Student: How does an antibody grip a surface where acidic side chains, an arginine and greasy patches lie side by side? The target is an ATP-dependent DNA ligase family protein from Micrococcaceae, possibly just one domain.

Target: MKWDGFRTVCLVGTGGVSLMSRQNKDLGRYFPDLVVAAAEQIPPGCVVDGEAVIWSGGRLDFDALQRRLVTSKAALPALVRELPASFVAFDVLAVAGHDTRMVPLSERRALLEELARDWSAPLTSPP

Starting antibody Fv: VH: QVQLQESGPGLVAPSQSLSITCTVSGFSLTDKNVNWVRQPPGKGLEWLGMIRHDGEKYYNSALKSRLSISKDNSKSQVFLKMNSLHTDDTARYYCARKKYIGMKYWGQGTTVTVSS VL: DIVLTQSPASLSASVGETVTITCRASGNSLGNLAWYQQKQGKSPQLLVYYISSLADGVPSRFSGSGSGTQYSLKINSLQPDDFGSYYCQHRQEDLWTFGGGTKLEIK

Predicted starting complex, target first:
């Protein structure tokens, strides 16, 4: 089944933001828009599970998303402006340095909702 | 750097209206919410309301009928209006912005005295 | 709306002592609790967010703790610079609430 985005774990630490793929590769170089937004809007010590996506033509555009991975460093800023990415969060794995994976799902959803309450684009958390 | 600065009338008569402006810099009002908080002399902090980055507004329920918050994104200004002033509305008025889950950035505040 | 009840309302202690200020919430706070210090004539300063995370530049002798409806701010080895007022604060959805405050005086 083809997904509309890249499954991505966003790790925010005092040393910076990592966007880790399912294959444990750091995607941060390709998504500077998401790295900047996460650094500004997610507290250090948080780990957020979600997907990196691109909207184009009123729908999720996986081909535009894949272009990020093959776009040169010089051309990337123009691509980011033309086809901005979004991060769609659906779970929280750590808050303020405390592992939340053993916390019941309903409570992790409540924590994510509070964390995301004031997020502005490109960060989002659908209900 | 992130800064907020309040500007208000100083002295206002009872039954009149209060208007305070918060001028912000170092961030865009389309990206961040702004809160209003007041503090009567010798008393505690009281949250008045918030305007969100998308323009939605929320107010302290006890004061809602007298409060109005608005903004001008292009001028980086947030406005607080309070009607039907009483002497109990004498306070220092602050605007503040959240970072993470706390109000990290505060203006210096402006003192408003409601007196005849 | 959640109500925050701080105790004590005022407190005197000596330099070098350890003090604890409490904040009781009328409903659960899932990480939405912060603490502020306010010196006379100054704007409030964020000390603790997310119950126990120290804001930048805050000395480690400050610590926050708590869960559910009961929260505390602890100050170890009080310094002369620590006197002032302390406020807890909670956010429920889009509504913010401050506690009544605790005035800390150094003997």
């Amino acid at each position: 089944m083809k997904w509309d985005g890249f499954r991505t774990v966003c790790l925010v630490g005092t040393g910076g933001v990592s966007l880790m793929s399912r294959q444990n590769k750091d995607l941060g170089r390709y998504f500077p828009d998401l790295v900047v937004a996460a650094a500004e809007q997610i507290p250090p010590g948080c780990v957020v599970d979600g997907e990196a996506v691109i909207w184009s033509g009123g729908r999720l555009d996986f081909d535009a998303l894949q272009r990020r991975l093959v776009t040169s460093k010089a051309a990337l800023p123009a691509l980011v402006r033309e086809l901005p990415a979004s991060f769609v969060a659906f779970d929280v794995l750590a808050v303020a340095g405390h592992d939340t994976r053993m916390v019941p799902l309903s409570e992790r959803r409540a924590l994510l909702e509070e964390l995301a309450r004031d997020w502005s684009a490109p960060l989002t958390s659908p209900p | 750097q992130v800064q907020l600065q309040e500007s208000g009338p100083g002295l206002v008569a009872p039954s009149q209206s209060l208007s305070i402006t918060c001028t912000v810099s170092g961030f865009s009002l389309t990206d961040k919410n702004v809160n209003w908080v007041r503090q009567p002399p010798g008393k505690g902090l009281e949250w008045l309301g918030m305007i969100r980055h998308d323009g939605e507004k929320y107010y302290n329920s006890a004061l809602k009928s007298r409060l109005s918050i608005s903004k001008d994104n292009s001028k980086s200004q947030v406005f607080l209006k309070m009607n039907s002033l009483h002497t109990d509305d004498t306070a220092r008025y602050y605007c503040a912005r959240k970072k993470y889950i706390g109000m990290k950035y505060w203006g210096q505040g402006t003192t408003v005295t409601v007196s005849s | 709306d959640i109500v925050l009840t701080q105790s004590p309302a005022s407190l005197s202690a000596s330099v070098g002592e350890t003090v604890t200020i409490t904040c009781r919430a009328s409903g659960n706070s899932l990480g939405n609790l912060a603490w502020y210090q306010q010196k006379q004539g100054k704007s409030p300063q964020l000390l603790v967010y997310y119950i126990s995370s120290l804001a930048d530049g805050v000395p480690s002798r400050f610590s926050g703790s708590g869960s559910g409806t009961q929260y505390s701010l602890k100050i170890n080895s009080l310094q002369p610079d620590d006197f002032g007022s302390y406020y807890c604060q909670h956010r429920q959805e889009d509504l913010w609430t401050f506690g009544g405050g605790t005035k800390l005086e150094i003997k």

Tutor: It must balance charge pairing against nonpolar contact. Every structure and binding verdict here comes from computation, not measurement. H: and L: mark the binder's heavy and light chains, numbered sequentially, and unprefixed residues are the target's. The reference is the best design so far.

Student: What happens to binding with H:K98T/H:I101R? H:Lys98 forms a salt bridge with Asp118, while H:Ile101 has no steady partner.

Tutor: It probably improves, and this becomes the reference. H:Thr98 only grazes Asp118, but H:Arg101 reaches Glu114, and H:Lys99 pairs with Glu40. Positive charge may be better placed now, though neither edit can take sole credit.

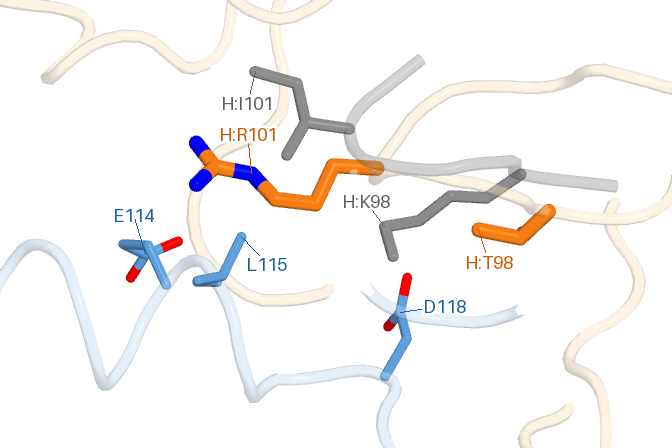
H:K98T/H:I101R near Glu114, Leu115 and Asp118, with old side chains gray, new ones orange and target residues blue. Here and below, any dashes link polar atoms that lie close in one sampled model; the text follows the consensus of the predictions, so the two can differ.

Student: What consequence does H:R52D/H:H53L/L:N32Y/L:Y50A have? H:Arg52 pairs with Asp118 and hydrogen-bonds to the Arg117 backbone, H:His53 bonds to the Trp119 backbone, L:Asn32 brushes Glu114, and L:Tyr50 rests on Val95.

Tutor: Predicted binding becomes much weaker, and no reliable complex emerges. Putting an acid beside Asp118 while removing hydrogen-bond donors is a plausible cause.

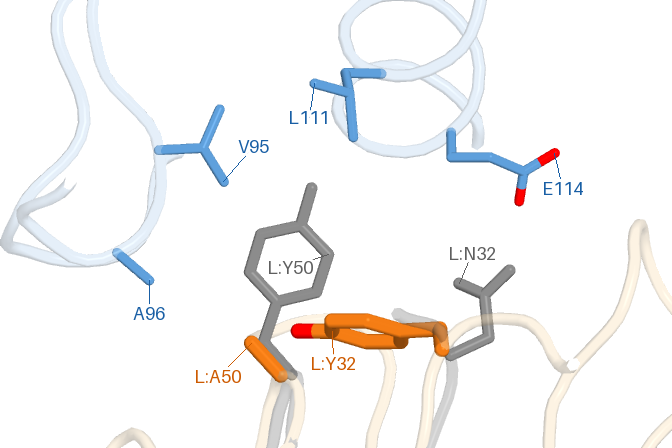
L:N32Y/L:Y50A laid onto the earlier design's pose, near Val95, Ala96, Leu111 and Glu114.

Student: Suppose L:Q92R were introduced, where the glutamine has no lasting contact. What would happen?

Tutor: Probably little change, so the reference stays. The arginine only skims Glu114, and an opposite charge nearby seems to add little without a salt bridge.

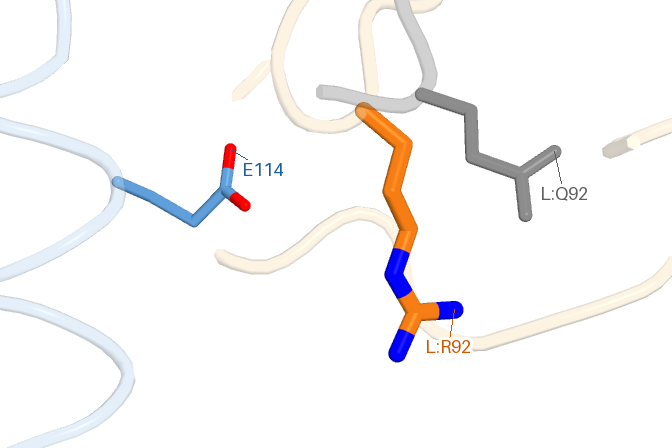
L:Q92R beside Glu114.

Student: Is H:N33L/L:R91F tolerated? H:Asn33 hydrogen-bonds to Asp118, and L:Arg91 forms a salt bridge with it.

Tutor: No, predicted affinity falls sharply. The leucine lies against Asp118, the phenylalanine hardly reaches Glu114, and H:His53 loses its bond to Trp119. Although H:Arg101 shifts to Asp118, replacing polar partners with greasy ones probably leaves that carboxylate poorly satisfied.

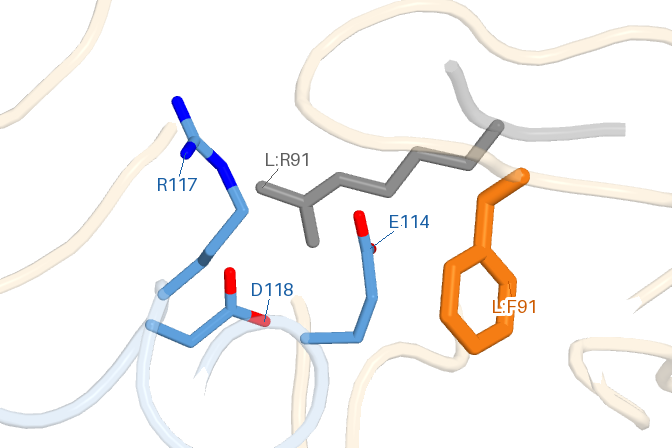
L:R91F with Glu114, Arg117 and Asp118.

Student: True or false: H:R52I/L:N32D/L:Y49L changes binding very little. H:Arg52 holds Arg117 and Asp118, L:Asn32 brushes Glu114, and the framework residue L:Tyr49 lies on Pro43.

Tutor: False; predicted binding deteriorates greatly, with no trustworthy placement on the target. Both variants replacing H:Arg52 behave this way, suggesting that it anchors the interface, although each carries other edits.

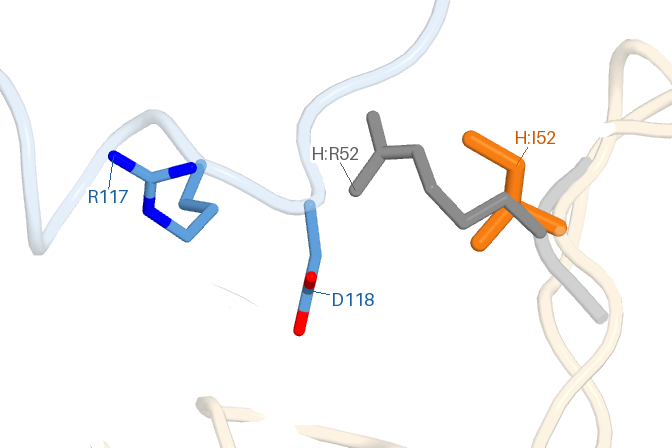
H:R52I laid onto the earlier design's pose, beside Arg117 and Asp118.

Student: Does H:K99R/L:Q92K do anything at all? H:Lys99 pairs with Glu40, and L:Gln92 is unengaged.

Tutor: Not really; it is predicted to be neutral, and the reference stands. H:Arg99 keeps the salt bridge and L:Lys92 merely grazes Glu114, so the chemistry hardly changes.

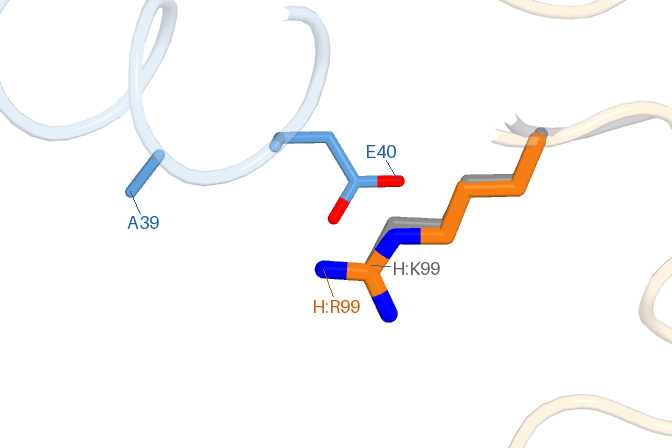
H:K99R near Ala39 and Glu40.

Student: What happens with L:E93G? That glutamate leans against Arg117.

Tutor: Binding probably improves, and the edit is carried forward. The glycine's backbone hydrogen-bonds to Glu114. That bond also appears in the preceding neutral variant, so the gain may owe more to removing an acid near the target's acids, or to a more flexible loop.

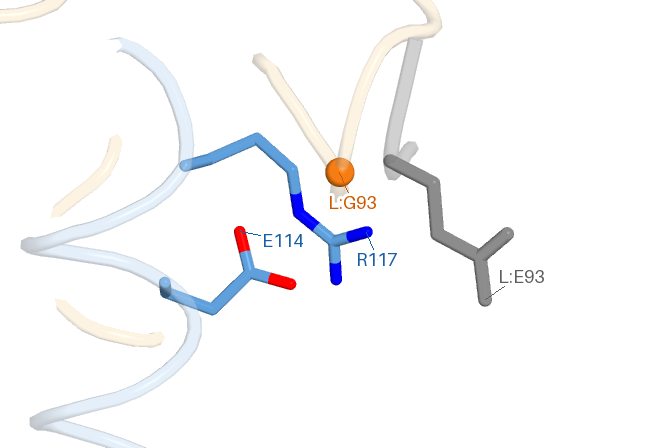
L:E93G near Glu114 and Arg117.

Student: What follows from H:Y100V/L:Y49N/L:Y50W/L:D94Y? H:Tyr100 covers Gln41 through Pro44 and bonds to the Ala39 backbone. L:Tyr49 touches Pro43, L:Tyr50 touches Pro43, Val95 and Ala96, and L:Asp94 pairs with Arg117.

Tutor: Modelled binding becomes far weaker. The valine misses Ala39 and Pro44, the asparagine loses contact, the tryptophan trades Ala96 for Leu115, and L:Tyr94 meets Arg117 without a salt bridge. Losing aromatic rings against the prolines may be the main cost.

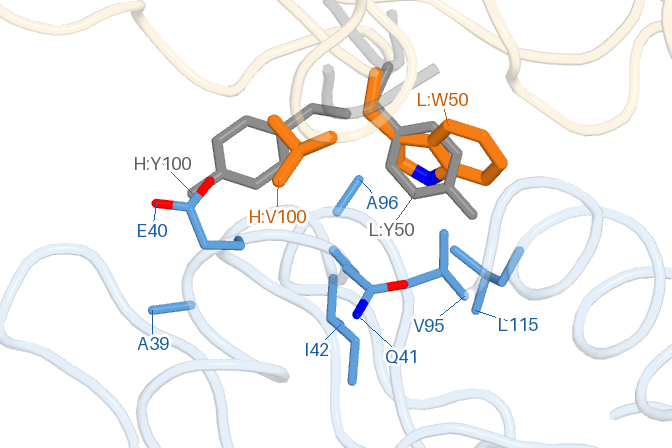
H:Y100V/L:Y50W with Ala39 through Ile42, Val95, Ala96 and Leu115.

Student: Suppose we take H:K99L/H:Y100F/L:S29V/L:S52D. H:Lys99 pairs with Glu40, H:Tyr100 bonds to Ala39, L:Ser29 is free, and L:Ser52 grazes Ala96.

Tutor: Binding would probably weaken a great deal. The phenylalanine still covers Gln41 through Pro44 and L:Asp52 bonds to His98, but the Ala39 bond goes. Glu40 also loses its salt bridges to H:Lys99, H:Lys32 and H:Arg97. Losing so much polar contact together may explain the drop.

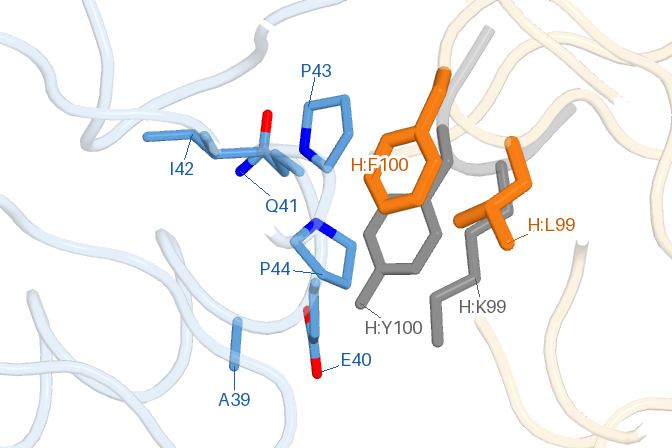
H:K99L/H:Y100F along Ala39 through Pro44.

Student: Does affinity survive H:D31S/H:K99R/L:G31L/L:Q92R? The H:Asp31 backbone bonds to Ser120, H:Lys99 pairs with Glu40, L:Gly31 has no steady partner, and L:Gln92 skims Glu114.

Tutor: Yes, predicted affinity even improves, giving a new reference. H:Ser31 keeps the backbone bond, and both arginines make only glancing contact. L:Leu31 settles against Val95, His98 and Leu111, while L:Tyr50 gains a backbone bond to His98. Covering that largely nonpolar patch is the likeliest benefit.

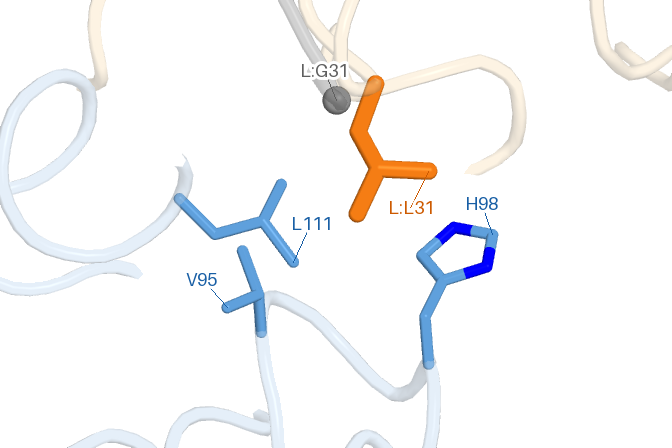
L:G31L against Val95, His98 and Leu111.

Student: True or false: L:S52D/L:D94Y/L:W96F makes little difference. L:Ser52 now bonds to His98, L:Asp94 pairs with Arg117, and L:Trp96 makes no stable target contact.

Tutor: False; computed binding deteriorates badly. L:Asp52 keeps the His98 bond and L:Tyr94 bonds to the Arg117 backbone, but the salt bridge goes, as does the bond from L:Tyr50 to His98. The tryptophan may support the binder's own loops, which target contacts would not reveal.

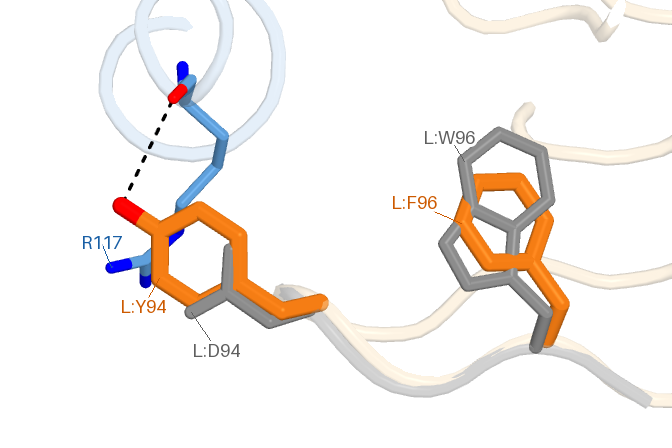
L:D94Y/L:W96F near Arg117.

Student: Does H:G102S/H:K104P/L:D94Y do anything? Of the old residues, only L:Asp94 engages the target, at Arg117.

Tutor: Yes, it is expected to weaken binding. The tyrosine lies against Arg117 without the charge pair, and L:Leu31 and L:Tyr50 lose contacts with His98. H:Arg99 gains backbone bonds to Ala39 and Glu40, apparently too little compensation. The serine and proline stay off the target but could reshape their loop.

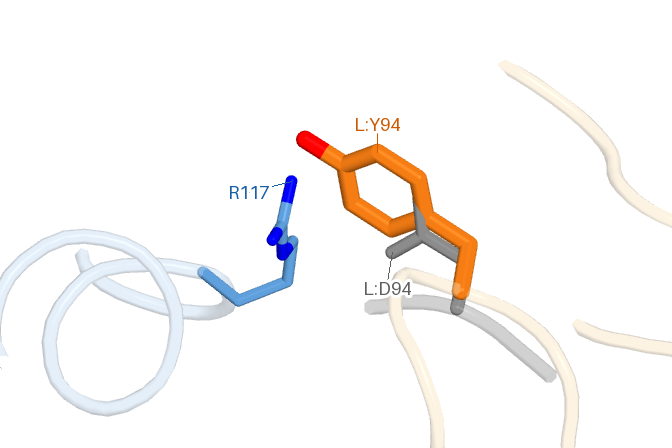
L:D94Y beside Arg117.

Student: What happens with H:R99L/L:S52D/L:R91S/L:D94Y? H:Arg99 brushes Ala39 and Glu40, L:Ser52 bonds to His98, L:Arg91 pairs with Asp118, and L:Asp94 with Arg117.

Tutor: Binding probably improves, and this becomes the reference. L:Asp52 keeps the His98 bond, L:Tyr94 rests on Arg117, and H:Arg101 moves against Arg117 and Asp118. Perhaps the small L:Ser91 makes room for that arginine, which would explain why L:D94Y fares differently here. The gain comes despite H:Lys32 leaving Glu40 and H:Tyr100 losing its Ala39 bond, so neither contact seems essential.

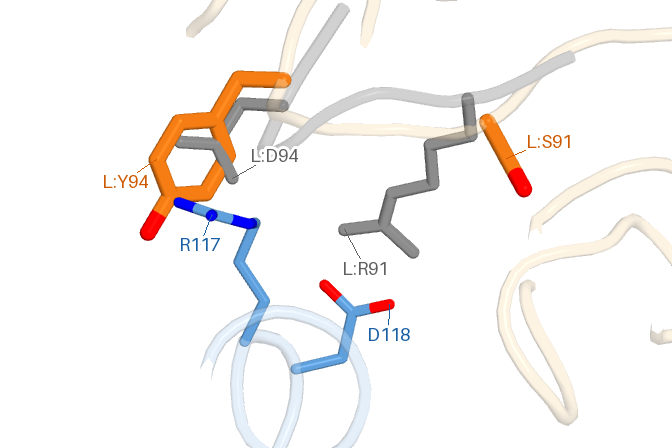
L:R91S/L:D94Y near Arg117 and Asp118.

Student: What consequence does H:Y100W/H:R101Q have? H:Tyr100 covers Ile42, Pro43 and Pro44, and H:Arg101 bridges Glu114 and Asp118.

Tutor: Predicted binding becomes far weaker. The tryptophan spreads across Glu40 through Pro44 and the glutamine hydrogen-bonds to Arg117, but a neutral amide cannot replace the salt bridges. That is probably the main loss, though the larger ring may contribute.

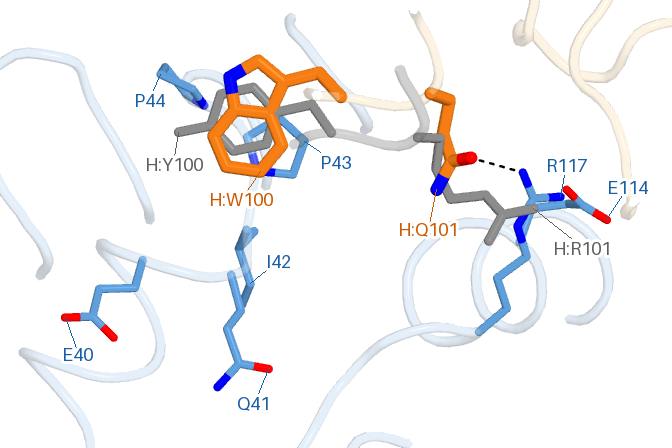
H:Y100W/H:R101Q with Glu40 through Pro44, Glu114 and Arg117.

Student: Suppose H:K104P/L:S29V/L:N32V were introduced. Only L:Asn32 touches the target, lightly, at Glu114.

Tutor: Binding would likely improve, and these edits are kept. L:Val32 still only grazes Glu114, and the other new residues remain off the target. L:Ile51 gains contact with His98 while L:Arg92 leaves Glu114, but the contacts do not really explain the gain.

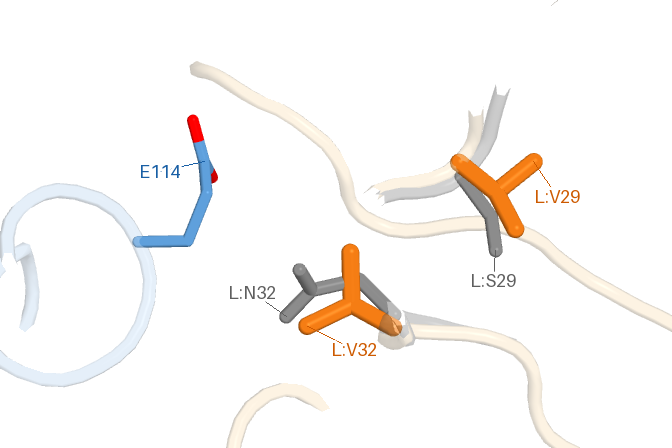
L:S29V/L:N32V near Glu114.

Student: Which design comes out best overall?

Tutor: That last variant, which is predicted to bind far better than the start and has a confidently modelled interface.

Final design: VH: QVQLQESGPGLVAPSQSLSITCTVSGFSLTSKNVNWVRQPPGKGLEWLGMIRHDGEKYYNSALKSRLSISKDNSKSQVFLKMNSLHTDDTARYYCARTLYRGMPYWGQGTTVTVSS VL: DIVLTQSPASLSASVGETVTITCRASGNVLLVLAWYQQKQGKSPQLLVYYIDSLADGVPSRFSGSGSGTQYSLKINSLQPDDFGSYYCQHSRGYLWTFGGGTKLEIK

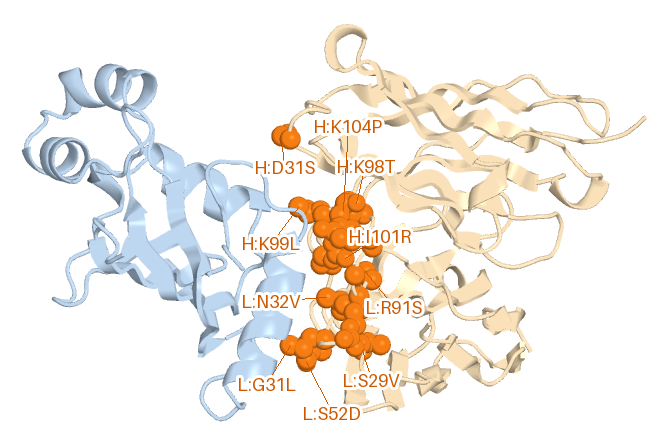
The final complex, with the target pale blue, the binder pale orange and side chains that differ from the start as orange spheres.

Student: So what does this target want from a binder?

Tutor: The predictions favor polar partners along Glu114 through Ser120: an arginine at H:101 spanning Glu114 and Asp118, H:Asn33 bonding to Asp118, and H:Arg52 and H:His53 holding the target's backbone. Nearby, they favor glycine at L:93, and tyrosine at L:94 only in the combination that includes serine at L:91.

On the nonpolar patches they favor H:Tyr100 over Ile42, Pro43 and Pro44, L:Tyr50 on Pro43, Val95 and Ala96, and a leucine at L:31 against Val95, His98 and Leu111.

They argue against greasy replacements for Asp118's polar partners, losing the arginines at H:52 or H:101, and stripping aromatic rings from the prolines, while adding positive charge at L:92 alone gains little. Most of these lessons come from combined edits, so each depends on the surrounding residues.